A nanobody against the AbiEii toxin of Mesorhizobium

The surface this nanobody covers is a patch of helices and loops, where aromatic and aliphatic side chains lie among charged ones. It belongs to the nucleotidyl transferase AbiEii, the toxin of a type IV toxin-antitoxin system from Mesorhizobium.

Target sequence: MTTIEATRTFWDKVVVAHGLRRWYERRGELRQEGQRVSRHYYDLHCLLGSETGKAALGDLDLGADCVRHARMFFDRPDYDLASAVPGSFAIAPAPKMVDALTRDYANTAAMIFGTPPSFDDILESARQIEQDINTHS

Starting nanobody: EVQLVESGGGLVQPGGSLTLSCAASGSDFSRLALAWYRQAPGKKRELVAGINTKDRTLYMDSVKGRFTISRDNAKNSVYLQMNSLRAEDTAVYYCAASSPDSLMWVYWGQGTLVTVSS

Co-folded model of the target and the binder:
């Protein structure tokens, strides 16, 4: 995987987190898919800890391109991808989502080699990403 | 549920052409976004081309101008026309589809091998 491909993966996960948050705000429940939804937050946590993820966080033009692609293929009103712009990204789970995500994470954690990160650490990474993206215009 | 079956892979010389096909069964095909991904040995799966429900397309830079994605909703099929093939195009090619509600590709085929070699 090239550095550009890894940084795009980071932003794809940011867009997923945004869509999941907006979906919850509109539907009152986690969007269920074939993969455990807490996995996306775990992936962001792991990527943020890498050099590639740190570099990706500063590349807002790549982020905008990732949103444009997601709007092409996955555009549902409940995901509100139109609001996926700096200043209005919603990455951190809403407080009411946290219980559902914590239950979901029990299954994701079982698939992790070694000691899985605490879900609190995963949530803090999501908050950090949101703060950085929305305050670095 | 949607099932995807790829075909058309094989051995081809550099500069040659192949057409990959992916037949879908199950859900309303016209409401799915579709894509071709590929995975070369030792590498992660990467997007090659995508086509949305309104026939708008997107290509990775390295295949732009050489590959064409198309869909035929009457035949529940998506195609990848690959021209001017190069050794670096050697990979297993996967068909992918999203459900109407998804933020990601949900359905995947088993893959078809494309080998570009003399």
């Amino acid at each position: 995987m090239t550095t550009i491909e890894a940084t795009r993966t980071f932003w794809d996960k940011v867009v997923v987190a945004h869509g999941l948050r907006r979906w919850y705000e509109r539907r009152g429940e986690l969007r269920q898919e074939g993969q455990r939804v807490s996995r996306h937050y775990y992936d962001l946590h792991c990527l943020l800890g890498s050099e590639t993820g740190k570099a990706a966080l500063g590349d807002l033009d790549l982020g905008a391109d990732c949103v444009r692609h997601a709007r092409m293929f996955f555009d549902r009103p409940d995901y509100d991808l139109a609001s996926a712009v700096p200043g209005s990204f919603a990455i951190a789970p809403a407080p009411k989502m946290v219980d559902a995500l914590t239950r979901d994470y029990a299954n994701t954690a079982a698939m992790i080699f070694g000691t899985p990160p605490s879900f609190d650490d995963i949530l803090e990474s999501a908050r950090q990403i949101e703060q950085d993206i929305n305050t670095h215009s | 549920e949607v099932q995807l079956v790829e075909s058309g892979g094989g051995l081809v010389q550099p500069g040659g052409s192949l057409t990959l096909s992916c037949a879908a069964s199950g859900s309303d095909f016209s409401r799915l976004a579709l894509a071709w991904y590929r995975q070369a040995p030792g590498k992660k799966r990467e997007l090659v081309a995508g086509i949305n429900t309104k026939d708008r397309t997107l290509y990775m830079d390295s295949v732009k101008g050489r590959f064409t994605i198309s869909r035929d909703n009457a035949k529940n099929s998506v195609y990848l026309q690959m021209n001017s093939l190069r050794a670096e195009d050697t990979a297993v090619y996967y068909c992918a589809a999203s459900s109407p509600d998804s933020l990601m590709w949900v359905y995947w085929g088993q893959g078809t091998l494309v080998t570009v070699s003399s």

Residues are numbered sequentially along each chain, with no antibody scheme. Every structure and effect on binding here is a computed judgment from a modelled interface, with nothing measured.

The first mutant carries Gly50Met in CDR2, where the glycine only grazes target Phe73. What Gly50Met produces is much weaker predicted binding than the starting design, which remains the current lead. The mutant cannot be placed reliably on the target, perhaps because there is no room here for a side chain.

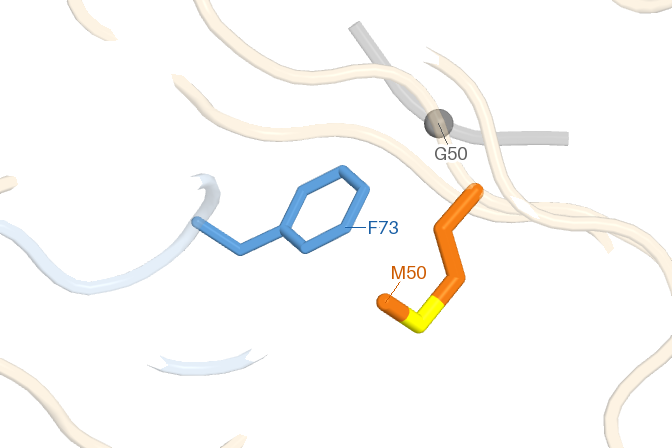
Gly50Met beside target Phe73, with the old residue gray, the new one orange and the target blue. Only one of the repeated predictions is pictured each time, with dashes for its possible hydrogen bonds; only those that persist from model to model count as bonds in the text.

Leu103Phe/Trp105Val changes two CDR3 residues: the leucine rests against target Val16, Gly19 and Tyr79, and the tryptophan against Phe73 and Phe74. Under this pair, predicted affinity goes down sharply. No dependable binding arrangement emerges. Crowding at 103 or loss of the broad ring at 105 could be responsible.

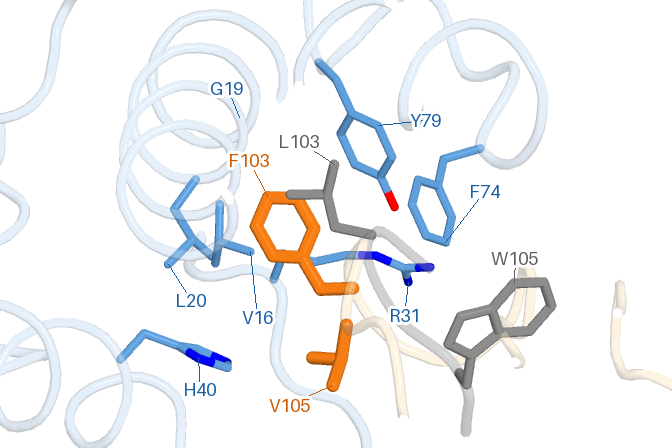
Leu103Phe/Trp105Val among target residues including Val16, Gly19, Phe74 and Tyr79.

Gly50Thr/Ser102Thr alters the glycine by target Phe73 and a CDR3 serine that brushes target Arg31, Glu33, Phe74 and Tyr79. After these mutations, the binder is expected to bind far more loosely. Its position on the target is uncertain. Limited space at 50 would again fit, although Ser102Thr may contribute.

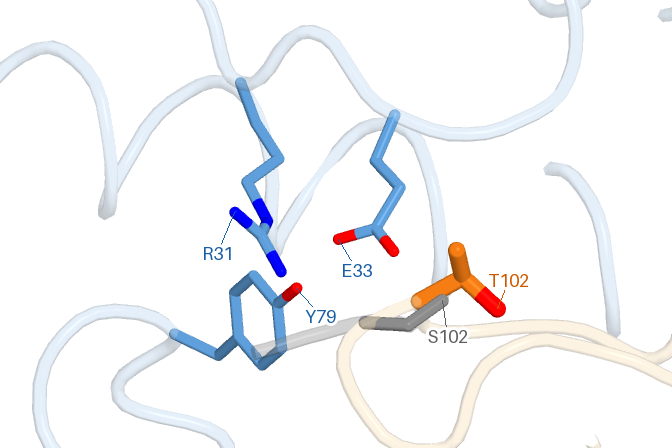
Ser102Thr with target Arg31, Glu33 and Tyr79.

Ser98Gly removes a CDR3 side chain that lies against target Phe74. The mutation greatly improves predicted binding, and this mutant becomes the current lead. Gly98 hardly meets Phe74, but binder Pro100 now contacts target Arg76, and framework Arg45 forms a salt bridge with target Glu5. Binder Asp101 loses its backbone hydrogen bond to target Tyr79, and binder Leu103 leaves target Gly19. Glycine's small size and backbone freedom may let the loop settle more favorably.

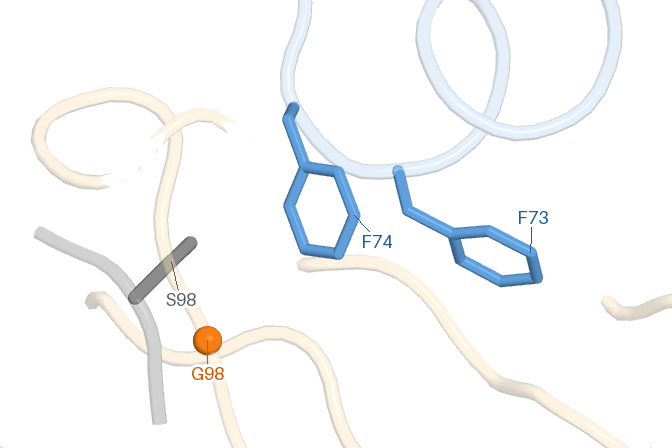
Ser98Gly with target Phe73 and Phe74.

Pro100Met replaces a CDR3 proline that touches target Phe74 and Arg76 and makes a backbone hydrogen bond to Tyr79. Grafting it onto the current lead leaves the modelled grip about the same, and the proline stays. Methionine keeps those contacts and also reaches target Asp75, whose charged side chain probably offers it little.

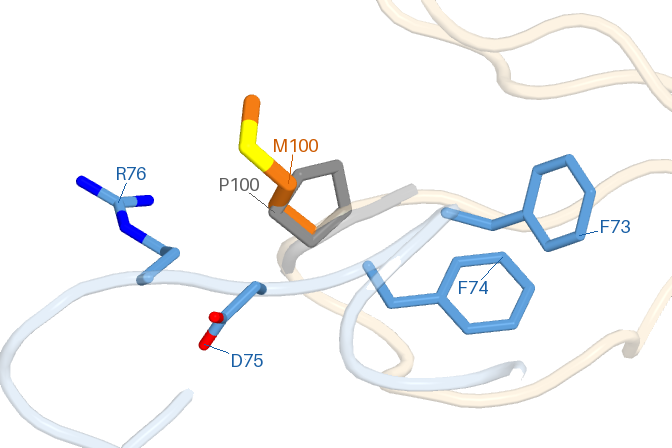
Pro100Met with target Phe73, Phe74, Asp75 and Arg76.

Ile51Val/Ser99Arg changes a CDR2 and a CDR3 residue in marginal contact with target Phe73 and Phe74, respectively. The computed verdict is reduced binding. The nanobody shifts, regaining the bond from its Asp101 to target Tyr79 but losing the contacts of its Arg45 with target Glu5 and its Pro100 with target Arg76. The bulky arginine may drive the shift, though its effect is not isolated.

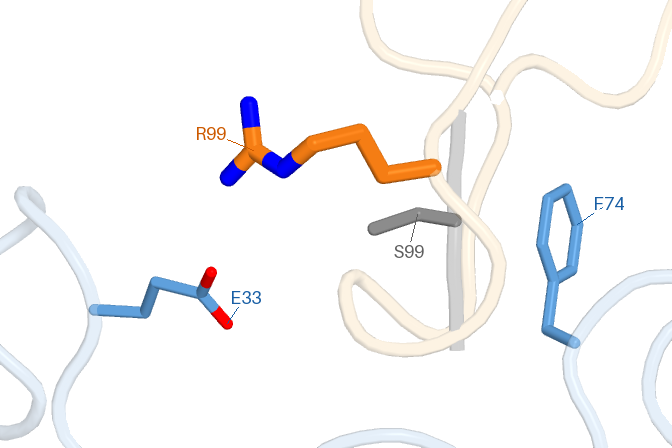
Ser99Arg with target Glu33 and Phe74.

Thr57Ile/Ser99Thr replaces a CDR2 threonine that skims target Met72, along with the serine beside Phe74. What the pair produces is essentially unaltered predicted binding, and neither mutation is kept. Both new side chains stay at the margin of the contact, suggesting that modest changes are tolerated there.

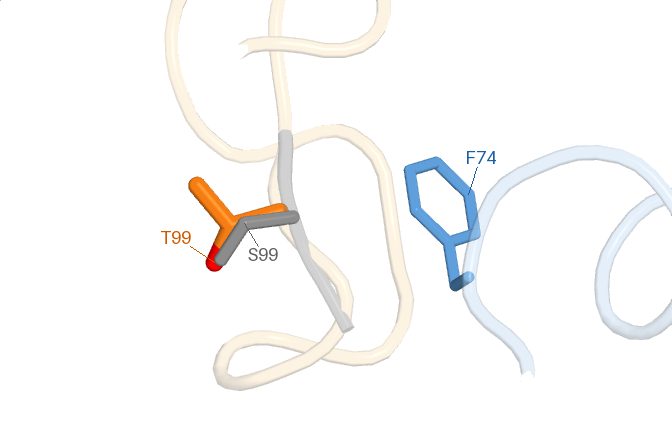
Ser99Thr beside target Phe74.

Arg56Gly/Leu103Ile changes a CDR2 arginine that scarcely reaches target Met72, and the leucine now lying against target Val16, Phe74 and Tyr79. Under these mutations, predicted affinity goes up, and both join Ser98Gly in the current lead. Ile103 holds Val16 and Tyr79 but no longer rests on Phe74, while Gly56 remains peripheral. The contacts do not explain the gain.

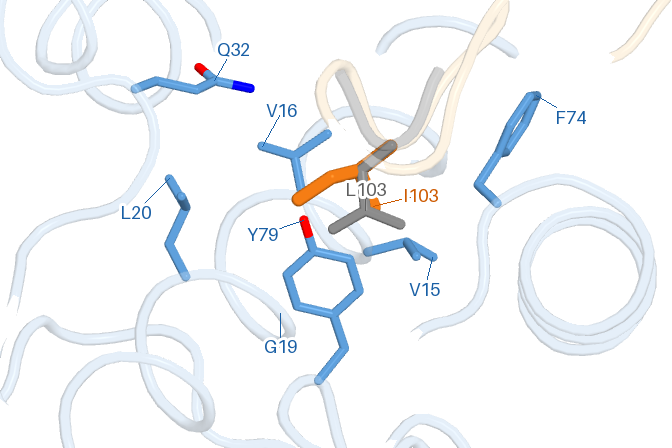
Leu103Ile among target residues including Val16, Leu20, Phe74 and Tyr79.

Ser99Met/Ile103Val enlarges the serine near target Phe74 and shortens the isoleucine on target Val16 and Tyr79. After this pair, the binder is predicted to bind much more loosely. No trustworthy complex results. Valine may underfill the hydrophobic site, methionine may disturb the loop, or both.

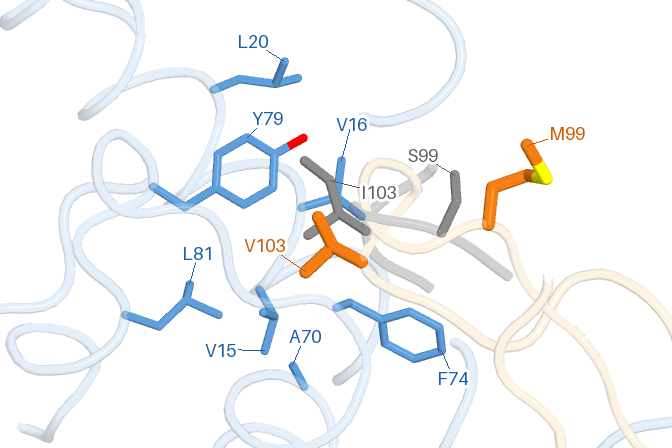
Ser99Met/Ile103Val among target residues including Val16, Phe74 and Tyr79.

Ser99Asp/Met104Gly changes the same serine and a CDR3 methionine that lies across target Asp12, Lys13 and Val16. The pair greatly weakens predicted binding. Gly104 gives up those helix contacts, and Asp99 only grazes target Phe74. Binder Lys44, Arg45 and Pro100 also lose packing against target Ile4, Glu5 and Phe74, respectively, despite new contacts elsewhere. Losing the methionine is a plausible cause, but the added charge may matter too.

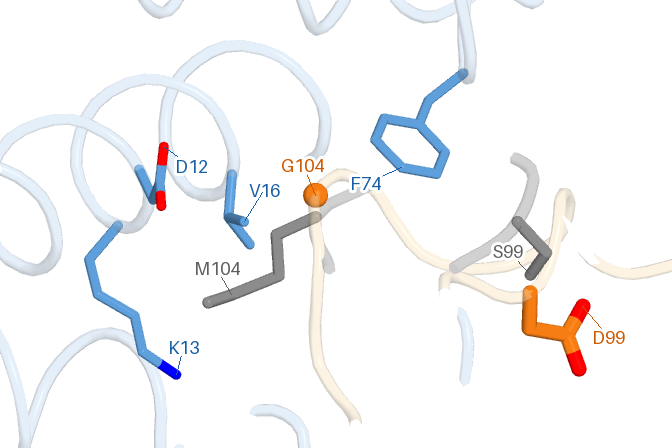
Ser99Asp/Met104Gly with target Asp12, Lys13, Val16 and Phe74.

Ile103Leu returns leucine to the position touching target Val16 and Tyr79. Grafting it onto the current lead leaves the computed grip roughly unchanged, so isoleucine is retained. Leucine adds contact with target Phe74, while binder Arg45 loses packing against target Glu5. Since the two isomers perform alike, the earlier gain probably comes mainly from Arg56Gly, perhaps through an easier CDR2 conformation.

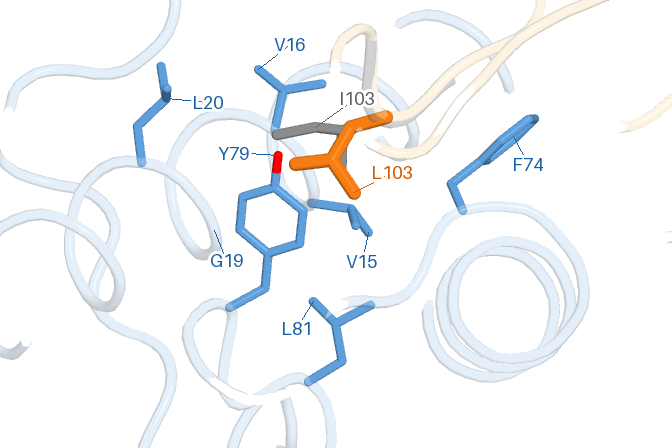
Ile103Leu among target residues including Val16, Phe74 and Tyr79.

Trp105Glu puts an acid in place of the CDR3 ring that covers target Phe73 and Phe74. The predicted verdict is greatly reduced binding. The mutant has no reliable placement on the target. A short, charged side chain is presumably a poor substitute for an indole against these nonpolar rings.

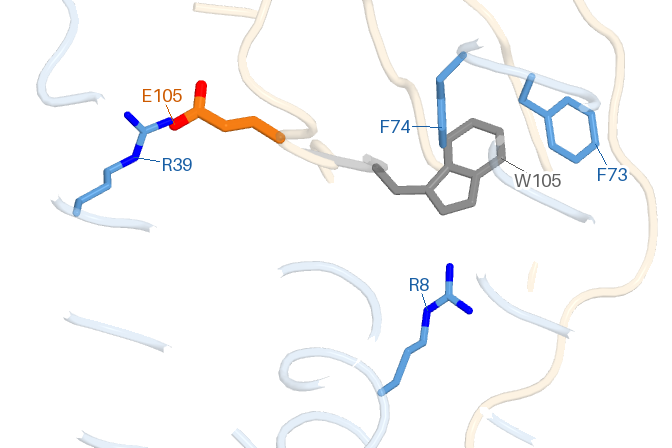
Trp105Glu laid onto the current lead's pose, with target Arg8, Arg39, Phe73 and Phe74.

Ala33Leu enlarges a CDR1 residue that also sits against target Phe73 and Phe74. What it produces is weaker modelled binding. Leucine still touches both rings, but binder Asn52 loses its contact with Phe73 and its hydrogen bond to the backbone of target Met72. New links from binder Tyr37 to target His69 and binder Lys44 to target Asp59 do not appear to compensate. The extra bulk probably pushes CDR2 out of position.

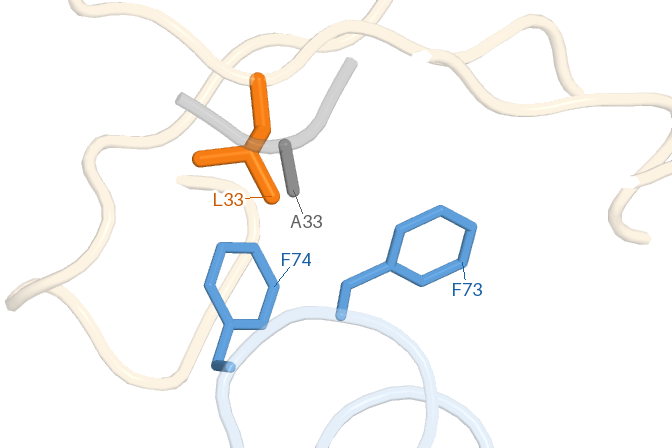
Ala33Leu with target Phe73 and Phe74.

Ser99Trp places a large ring at the CDR3 position that brushes target Phe74. Under Ser99Trp, computed affinity goes down steeply. Tryptophan makes little contact itself, and although contacts form elsewhere, binder Ala33 and Asn52 come away from target Phe73 and the hydrogen bond to target Met72 is lost. This single mutation suggests that bulk at 99 unsettles the neighboring loops.

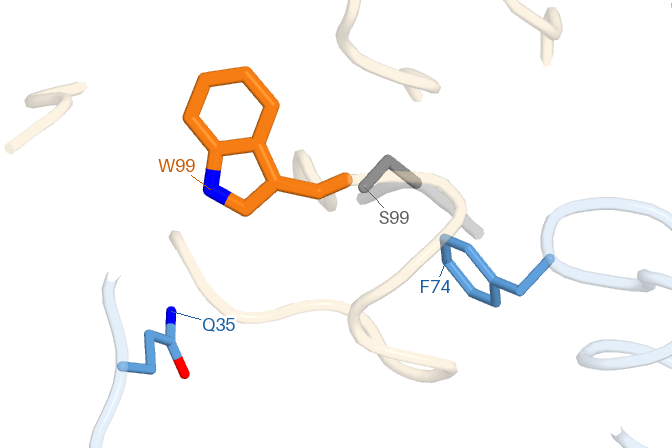
Ser99Trp with target Gln35 and Phe74.

Ile51Phe/Met104Arg changes the isoleucine at the edge of target Phe73 and the methionine on target Asp12, Lys13 and Val16. After these mutations, the binder is expected to bind more loosely. Arg104 still touches Asp12 and Val16 but brings its positive charge close to Lys13. The nanobody shifts, and its Asn52 loses the hydrogen bond to target Met72. Charge repulsion, the larger residue at 51, or both may be responsible.

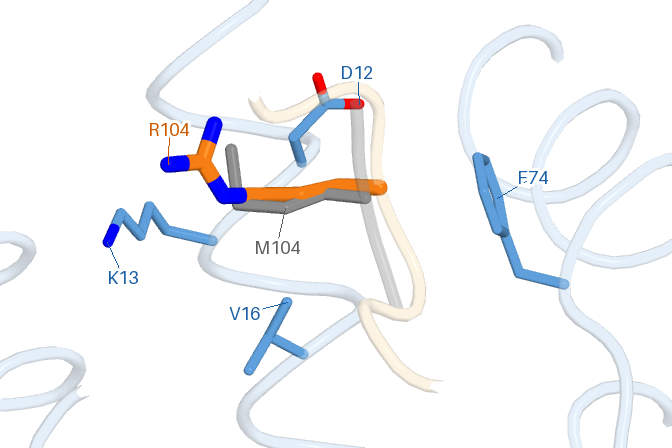
Met104Arg with target Asp12, Lys13, Val16 and Phe74.

Ser99Arg/Ser102Ile replaces two lightly engaged CDR3 serines, the first near target Phe74 and the second near Val16 and Gln32. The pair severely weakens predicted binding. Arg99 hydrogen bonds to the backbone of target Glu33, and Ile102 meets target Gln35. However, binder Asp101 loses its salt bridge with target Arg31 and approaches the similarly charged Glu33. The new contacts seem to come at the cost of a poorer charge arrangement.

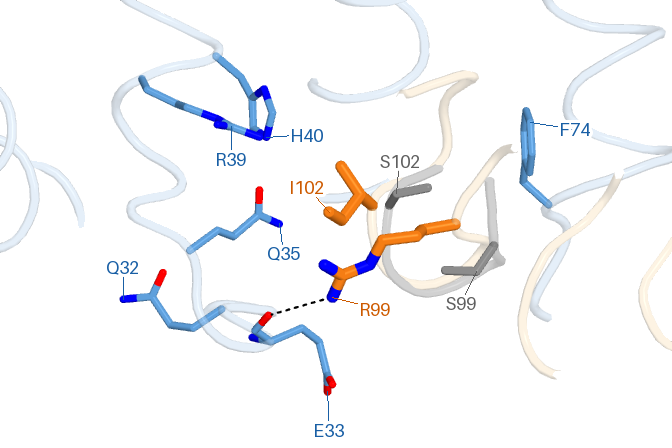
Ser99Arg/Ser102Ile among target residues including Gln32, Glu33, Gln35 and Phe74.

The best design in the series is Arg56Gly/Ser98Gly/Leu103Ile, which has a confidently modelled interface and is predicted to bind far better than the starting nanobody.

Final sequence: EVQLVESGGGLVQPGGSLTLSCAASGSDFSRLALAWYRQAPGKKRELVAGINTKDGTLYMDSVKGRFTISRDNAKNSVYLQMNSLRAEDTAVYYCAAGSPDSIMWVYWGQGTLVTVSS

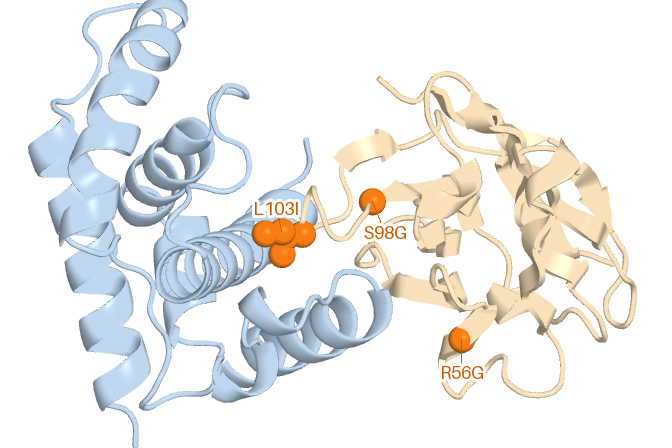
The final complex, with the target pale blue, the binder pale orange and the side chains that differ from the start as orange spheres.

The predictions favor a binder that fits closely around target Phe73 and Phe74, with a large aromatic residue at 105, a small one at 33 and glycine at 98. Proline and methionine serve about equally at 100. Against the helix bearing target Val16, they favor isoleucine or leucine at 103 and probably methionine at 104, although 104 is varied only in pairs. Glycine also appears preferable to arginine at 56.

The polar contacts of the favored model run from binder Asn52 to the backbone of target Met72, from binder Asp101 to target Arg31, and from binder Arg45 to target Glu5. None is mutated directly, so their value is inferred. The predictions argue against methionine and possibly any side chain at 50, bulk at 33, and an acid at 105. Position 99 is best kept to serine or threonine, and a positive charge near target Lys13 deserves caution. Positions that hardly touch this target may still lack spare room, and new contacts are not expected to help if they displace the fit around the two phenylalanines.